# Fitting an antibody to 15-hydroxyprostaglandin dehydrogenase

This site on 15-hydroxyprostaglandin dehydrogenase from Euthyneura posed a mixed chemical problem: acidic helices carried exposed leucines beside a strand, so a binder had to bury hydrocarbon without stranding carboxylates. All structures and outcomes here were model predictions, not experimental results.

Target: MELSGKVVFITGAAQGLGKGYTEALLEKGAKVFFGDVNSTVGLATLTELQERFGEANVRFVAFDVTNHQQFKDAFALAVTEFGHVDIMVNNAGIMNEAKWELMISINFVSNLH

Starting antibody Fv: VH: EVQLLESGGGVVQPGGSLRLSCAASGFTFSNYVMNWVRQAPGRGLEWVSAIWQKGSNTYYADSVKGRFTISRDNSKNTLYLQMNSLRAEDTAVYYCAKAIQVDTPVSVTRPIDYWGQGTLVTVSS VL: DIVMTQSPLSLPVTPGEPASISCRSSQSLLLYRDINLLDWYLQKPGQSPQLLIYLASKRYSGVPDRFSGSGSGTDFTLKISRVEAEDVGVYYCMQERQSTRTFGQGTRLEIK

The two are predicted to dock like this:
Amino acid sequence: MELSGKVVFITGAAQGLGKGYTEALLEKGAKVFFGDVNSTVGLATLTELQERFGEANVRFVAFDVTNHQQFKDAFALAVTEFGHVDIMVNNAGIMNEAKWELMISINFVSNLH
Amino acid sequence: EVQLLESGGGVVQPGGSLRLSCAASGFTFSNYVMNWVRQAPGRGLEWVSAIWQKGSNTYYADSVKGRFTISRDNSKNTLYLQMNSLRAEDTAVYYCAKAIQVDTPVSVTRPIDYWGQGTLVTVSS
Amino acid sequence: DIVMTQSPLSLPVTPGEPASISCRSSQSLLLYRDINLLDWYLQKPGQSPQLLIYLASKRYSGVPDRFSGSGSGTDFTLKISRVEAEDVGVYYCMQERQSTRTFGQGTRLEIK
């Protein structure tokens, strides 16, 4: 999958596996908008990743994925900052014993697809 | 007490080079984004460049991009500005400036809370 | 780059009277909800600049409460409720919305 220039929205990504996925995506040339409920850890991770990959290539929002309005607002911010979202990764759900699922929603791919 | 002491200013001909230094003390230098801001005589402030904590993330005003290089040595608590291909419009007082860090739900903002006294660079034939 | 435009450029004020300085940006400085990435600085005669306001409306430590900032999006205002002689200097707004920061051209506040 060609990730260079793609915009990825990933949840549960302040630390752990989600942070690891965010790093890997950035290394592949993707732009990443990540979210987590933990604002303190998320902002620390944001600073680290912006140092490594550039301020414009990674953004963050603190939000609760179980809150529908917060999720809607977070997605709207991602679209405002990056113009669109190509890939959505719902990493926050994996920690509840569900196997990892790469959630790609056609509703969030708005440009040339 | 936060101190920022610029040095290396002087008179240089167009096309020449200068290297500015800023000695920092009174805070943990490696924890903060650092800036250069300049002010031409009788004119307003112009942001020039910023460098993030580990030195790998740098930004430049369009007016200096490709000619100026910001760097830092965290072991010496020193900020640098290498200025090449100098032009008359680069004549200014150059300020070393320290940002603070303020958390928001979506970002860390970095307004400038301490400024040095500045060092004068004059580009004149 | 985001262009910052201040008005007025020169502001003579009688001590004890209010003052108001406008700053407009060529693009929105709104990041998220009520977060506007706009700072205000004062440069007193013969001194280096000093921070007054950040996040459009937050006073920096030690700044008197007669200074207040307001606005959102592209239009921002710095107000001084009662101007004192020590407030003389040049006021600058600066945007943090982009990595490449830009200042307004400055507003010179003078005592009549």

Numbering ran sequentially along each chain. Each variant was compared with the parent sequence, the best design up to that point.

## Isoleucine in place of light-chain Leu31

Light-chain Leu31 grazed target Leu77 and Glu81. In our screen, isoleucine was predicted to leave binding about unchanged. It grazed the same pair, suggesting that branching mattered little here, and the parent stayed.

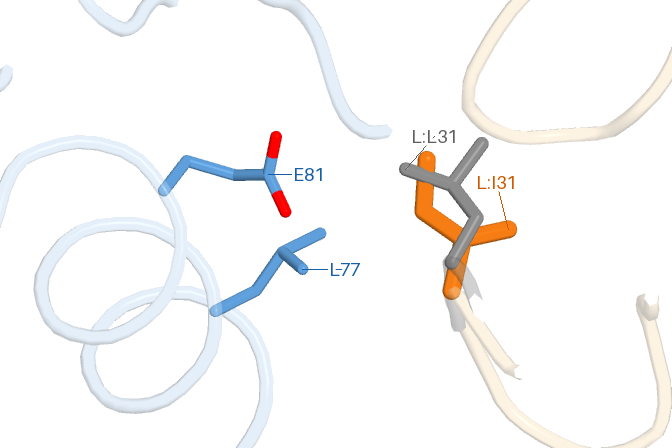
Light-chain isoleucine (orange) in place of Leu31 (gray), beside target Leu77 and Glu81 (blue). The close-ups each come from a single predicted structure, whose polar contacts are dashed; a bond that most other predictions lack is treated as absent in the text.

## Histidine in place of heavy-chain Arg110, tyrosine in place of light-chain Arg101

Heavy-chain Arg110 hydrogen-bonded to target Thr47, and light-chain Arg101 formed a salt bridge with target Glu55. With histidine and tyrosine, respectively, the modelled complex seemed far more loosely bound. No reliable pose emerged. Removing two positive charges near an acidic helix was plausibly costly, though neither swap was isolated.

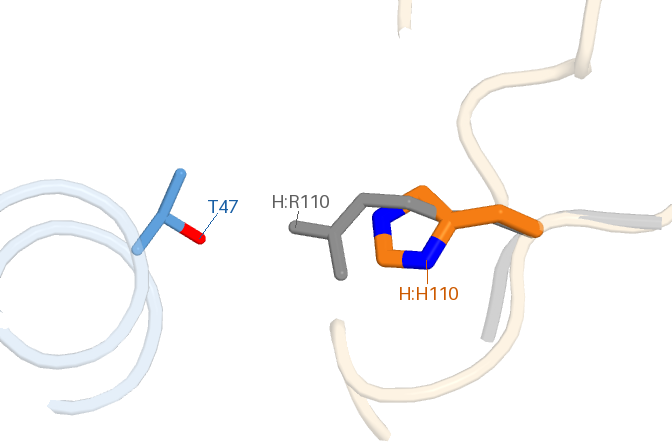
Histidine in place of heavy-chain Arg110, overlaid on the parent pose by target Thr47.

## Tyrosine in place of heavy-chain Thr104

Heavy-chain Thr104, in CDR-H3, brushed target Ser39 and Leu43. With tyrosine there, predicted affinity was much lower. The model could not place the antibody confidently; perhaps the loop could not accommodate a ring.

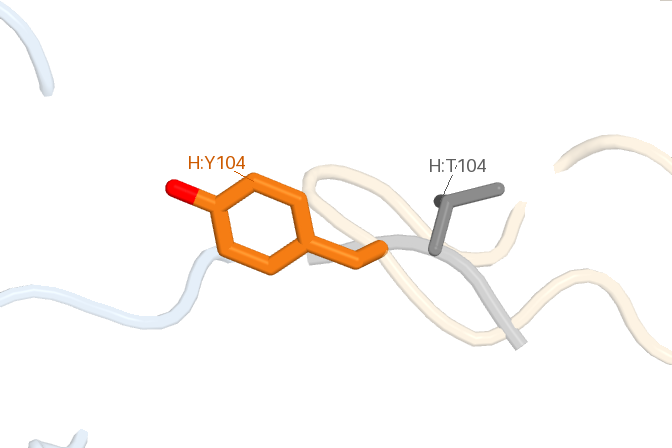
Tyrosine in place of heavy-chain Thr104, with no target residue near enough to draw.

## Phenylalanine in place of heavy-chain Trp52, methionine in place of light-chain Leu31

Heavy-chain Trp52 lay against target Thr47, Gln50, Glu51 and Glu55, while light-chain Leu31 skimmed target Leu77 and Glu81. For predicted binding, phenylalanine and methionine together were very harmful. The pose became uncertain. A smaller ring without a hydrogen-bond donor may have suited that polar patch poorly, but methionine could have contributed.

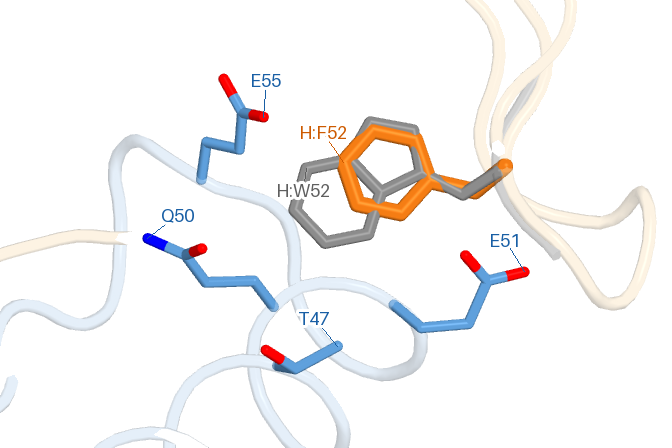
Phenylalanine in place of heavy-chain Trp52, with target Thr47, Gln50, Glu51 and Glu55.

## Methionine in place of heavy-chain Pro105

Heavy-chain Pro105 shared a backbone hydrogen bond with target Ala62 on the strand. Our calculations indicated that methionine strongly disfavored complex formation. That bond survived, but light-chain Tyr32 left target Val61. Proline's rigidity may have organized the loop.

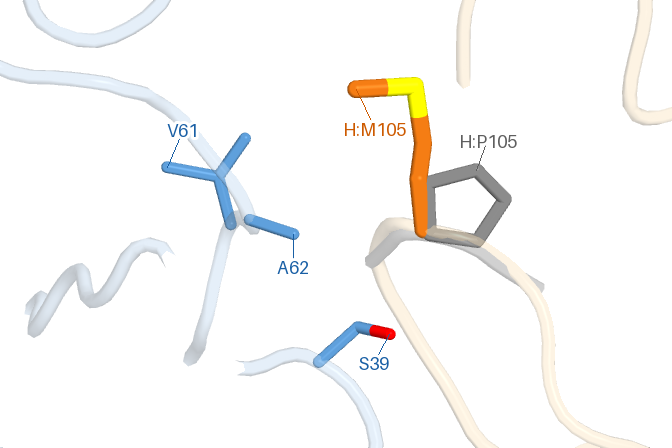
Methionine in place of heavy-chain Pro105, near target Ser39, Val61 and Ala62.

## Asparagine in place of heavy-chain Trp52

Heavy-chain Trp52 spanned four target helix residues from Thr47 to Glu55. Asparagine was predicted to weaken binding greatly. No dependable pose remained, suggesting that a small amide could not replace the broad ring.

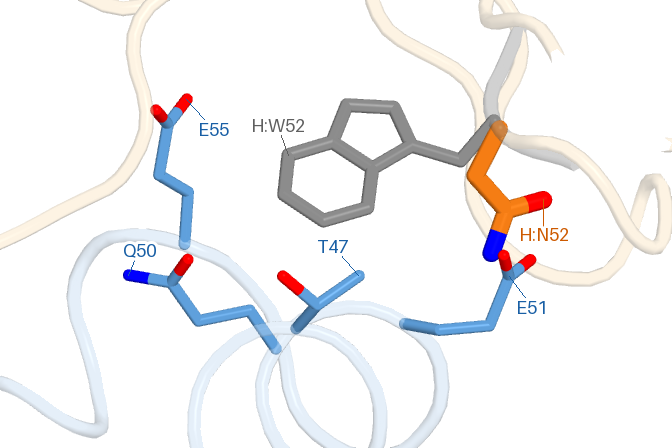
Asparagine in place of heavy-chain Trp52, overlaid on the parent pose by target Thr47, Gln50, Glu51 and Glu55.

## Tyrosine in place of heavy-chain Gln53

Heavy-chain Gln53, in CDR-H2, hydrogen-bonded to target Glu51 through its backbone. With tyrosine, the modelled complex seemed more tightly bound, and this became the parent. Tyrosine kept that bond and rested on target Thr47 and Glu51. The extra buried surface probably outweighed heavy-chain Gly55 losing its bond to Glu51.

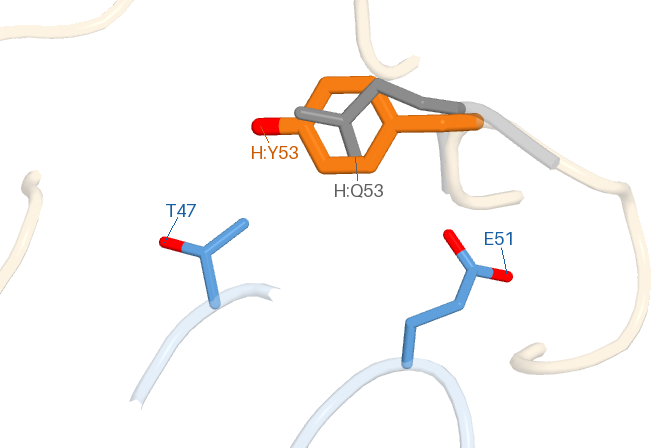
Tyrosine in place of heavy-chain Gln53, with target Thr47 and Glu51.

## Tyrosine in place of light-chain Arg97, asparagine in place of light-chain Ser99

Light-chain Arg97 paired with target Glu81, near the like charge of target Arg59, and light-chain Ser99 hydrogen-bonded to target Glu55. Once tyrosine and asparagine were in, computed affinity was far lower. The placement was unreliable. Losing the salt bridge may have outweighed any relief from repulsion, though either swap could have been responsible.

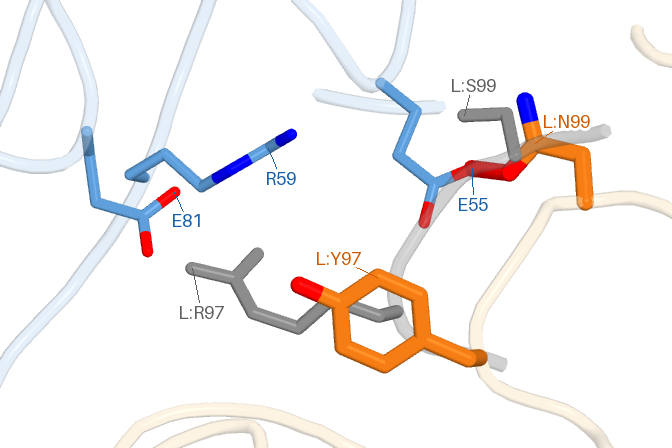
Tyrosine and asparagine in place of light-chain Arg97 and Ser99, near target Glu55, Arg59 and Glu81.

## Serine in place of heavy-chain Trp52

Heavy-chain Trp52 still covered target Thr47, Gln50, Glu51 and Glu55. For modelled binding, serine was severely harmful. It hydrogen-bonded to Glu51, but the ring's packing vanished, neighboring contacts shifted and heavy-chain Arg110 released Thr47. A hydroxyl alone apparently could not compensate.

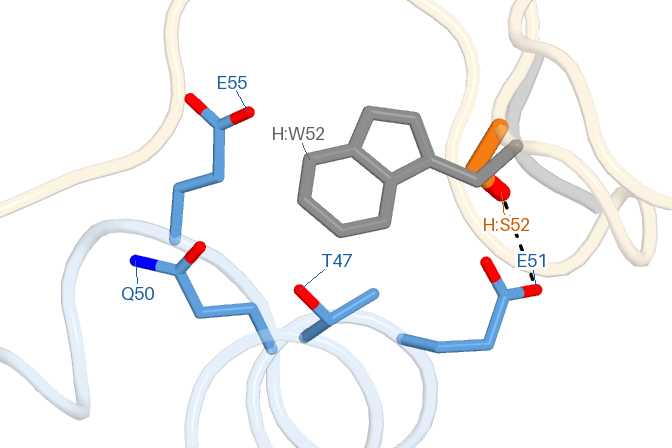
Serine in place of heavy-chain Trp52, with target Thr47, Gln50, Glu51 and Glu55.

## Leucine in place of heavy-chain Ser107

Heavy-chain Ser107 just reached target Leu43 and Leu46. Our calculations indicated that leucine favored complex formation, and it was carried forward. Its own contacts stayed light, while light-chain Leu31 settled onto target Glu81 and heavy-chain Ser56 lost a bond to the target Glu51 backbone. Hydrocarbon plausibly suited the neighboring leucines, but the contacts did not clearly explain the gain.

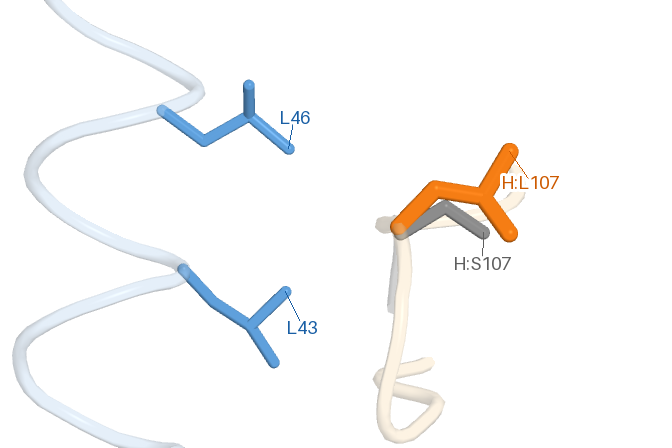
Leucine in place of heavy-chain Ser107, beside target Leu43 and Leu46.

## Isoleucine in place of light-chain Leu31, alongside heavy-chain Tyr53 and Leu107

Light-chain Leu31 now leaned on target Glu81. Isoleucine was predicted to leave binding essentially unchanged. It made the same contact, so the isomers seemed interchangeable, and leucine stayed.

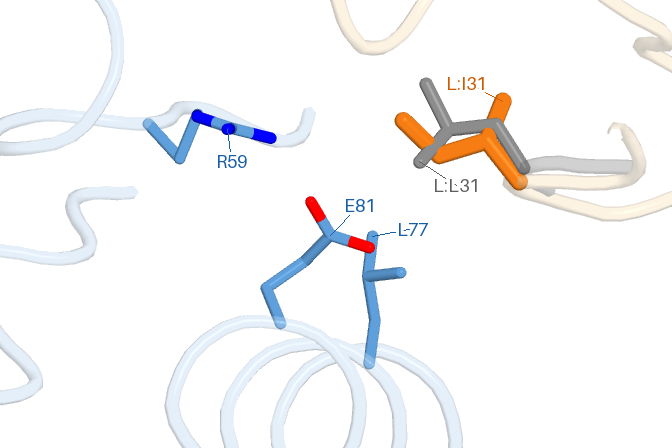
Isoleucine in place of light-chain Leu31, near target Arg59, Leu77 and Glu81.

## Asparagine in place of heavy-chain Tyr53, threonine in place of heavy-chain Asn57

Heavy-chain Tyr53 covered target Thr47 and Glu51; heavy-chain Asn57 touched Glu51 and bonded to the target Gln50 backbone. With asparagine and threonine, respectively, the modelled complex seemed more loosely bound. CDR-H2 gained hydrogen bonds to Glu51, but the ring's packing disappeared and light-chain Tyr32 left target Val61. Packing perhaps mattered more, although the swaps were not separated.

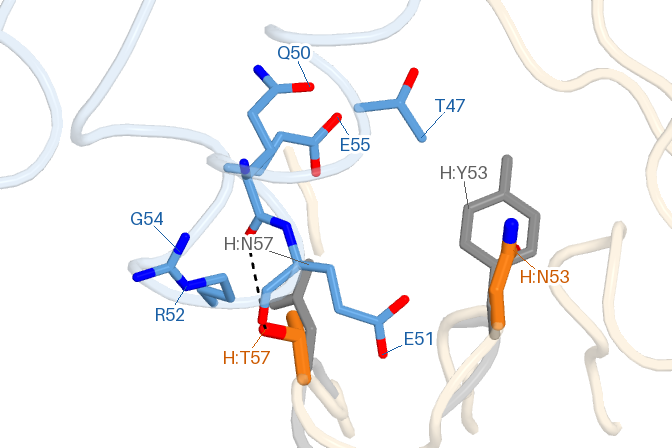
Asparagine and threonine in place of heavy-chain Tyr53 and Asn57, near target Thr47, Gln50 and Glu51.

## Isoleucine in place of heavy-chain Thr104, threonine in place of heavy-chain Leu107

Heavy-chain Thr104 brushed target Ser39 and Leu43, and heavy-chain Leu107 brushed target Leu43 and Leu46. With isoleucine and threonine, respectively, expected affinity was lower. Both still grazed Leu43, but heavy-chain Pro105 lost its bond to target Ala62 and light-chain Leu31 slipped off target Glu81. Either swap may have shifted CDR-H3.

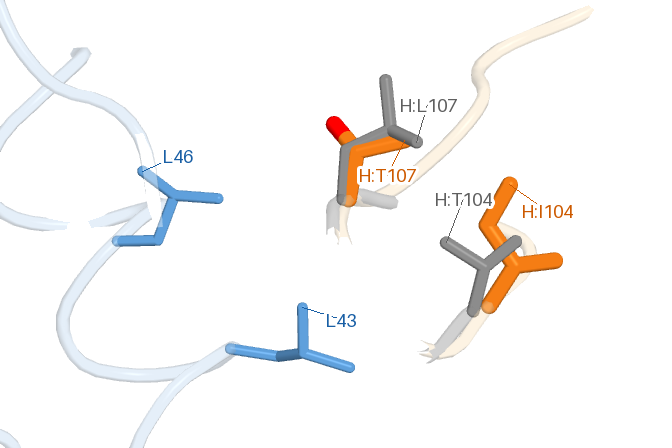
Isoleucine and threonine in place of heavy-chain Thr104 and Leu107, by target Leu43 and Leu46.

## Asparagine in place of both heavy-chain Leu107 and light-chain Leu31

Heavy-chain Leu107 bordered target Leu43 and Leu46, and light-chain Leu31 rested on target Glu81. For predicted binding, the two asparagines were very harmful. Neither held a steady contact, and although CDR-H2 gained hydrogen bonds, CDR-H3 lost its bond to target Ala62 and some packing on Leu43. One or both positions probably preferred hydrocarbon.

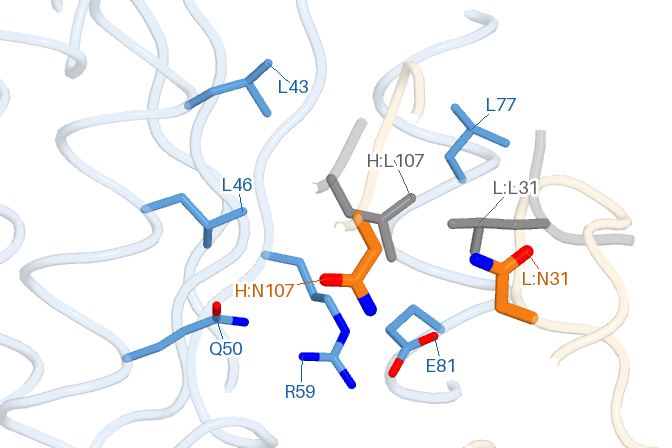
Asparagines in place of heavy-chain Leu107 and light-chain Leu31, near target Leu43, Leu46, Leu77 and Glu81.

## Serine in place of heavy-chain Thr104

Heavy-chain Thr104 made only glancing contact with target Ser39 and Leu43. Our calculations indicated that serine disfavored complex formation. The unchanged contacts offered no explanation; threonine's small, branched shape may have supported the loop.

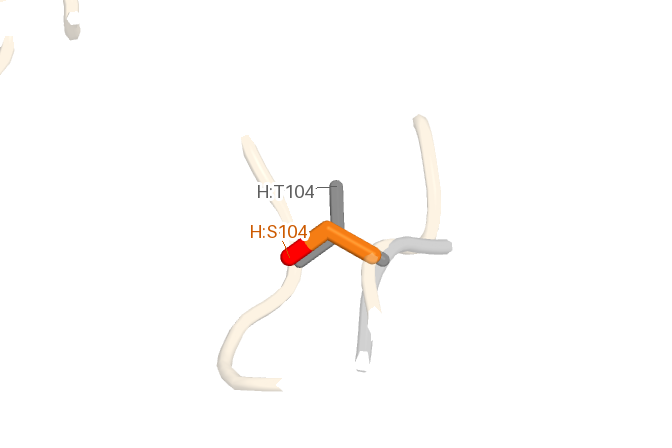
Serine in place of heavy-chain Thr104, with no target residue within drawing range.

## Tyrosine in place of heavy-chain Trp52, methionine in place of heavy-chain Ser56

Heavy-chain Trp52 lay across target Thr47, Gln50, Glu51 and Glu55, and heavy-chain Ser56 hydrogen-bonded to Glu51. Tyrosine and methionine together were predicted to strengthen binding, and both entered the parent. Tyrosine packed against Gln50, Glu51 and Glu55 while hydrogen-bonding to Gln50 and Glu55. Methionine lay along target Glu51 and Arg52. Heavy-chain Gly55, Met56 and Asn57 made backbone bonds to Glu51, though heavy-chain Tyr53 stopped packing on it. A ring bearing a hydroxyl and a longer nonpolar neighbor both plausibly helped, but neither could be credited alone.

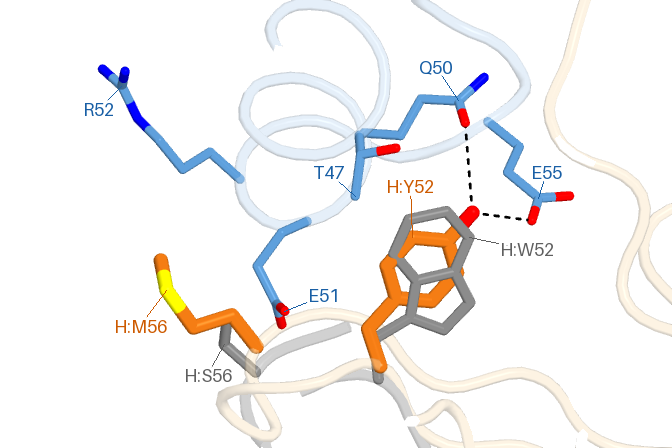
Tyrosine and methionine in place of heavy-chain Trp52 and Ser56, with target Gln50, Glu51, Arg52 and Glu55.

## Serine in place of light-chain Tyr32

Light-chain Tyr32 covered target Val61, Asp73 and Leu77. With serine, the modelled complex seemed far more loosely bound, and the parent stayed. No trustworthy pose was found, probably because serine was too small to cover this largely hydrophobic patch.

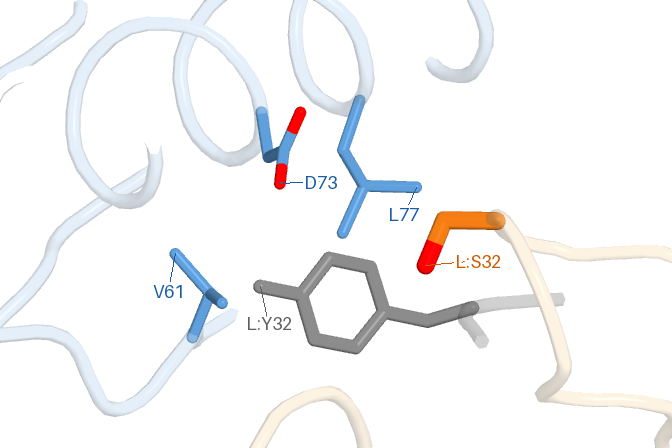
Serine in place of light-chain Tyr32, with target Val61, Asp73 and Leu77.

## What the target asked of a binder

The best design carried heavy-chain Tyr52, Tyr53, Met56 and Leu107. It had a confidently modelled interface and was predicted to bind far better than the start.

Final sequence: VH: EVQLLESGGGVVQPGGSLRLSCAASGFTFSNYVMNWVRQAPGRGLEWVSAIYYKGMNTYYADSVKGRFTISRDNSKNTLYLQMNSLRAEDTAVYYCAKAIQVDTPVLVTRPIDYWGQGTLVTVSS VL: DIVMTQSPLSLPVTPGEPASISCRSSQSLLLYRDINLLDWYLQKPGQSPQLLIYLASKRYSGVPDRFSGSGSGTDFTLKISRVEAEDVGVYYCMQERQSTRTFGQGTRLEIK

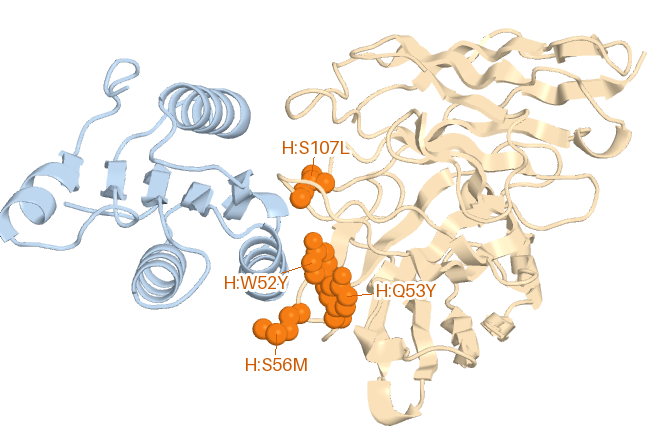
The final complex, with the target pale blue, the antibody pale orange and changed side chains as orange spheres.

Along the target helix from Thr47 to Glu55, the predictions favored aromatic cover at heavy-chain positions 52 and 53, with a hydrogen-bonding ring at 52, methionine at 56 alongside Tyr52, and CDR-H2 backbone bonds to Glu51. Around target Leu43, Leu46 and Ala62, they favored heavy-chain Thr104, Pro105 and a nonpolar residue at 107. The light chain fared best with Tyr32 over target Val61 and Leu77, and leucine or isoleucine at 31.

The predictions argued against trading rings or leucines for small polar side chains, even when hydrogen bonds were gained. They also discouraged disturbing heavy-chain Arg110 and light-chain Arg97, Ser99 and Arg101, although those were only changed in pairs.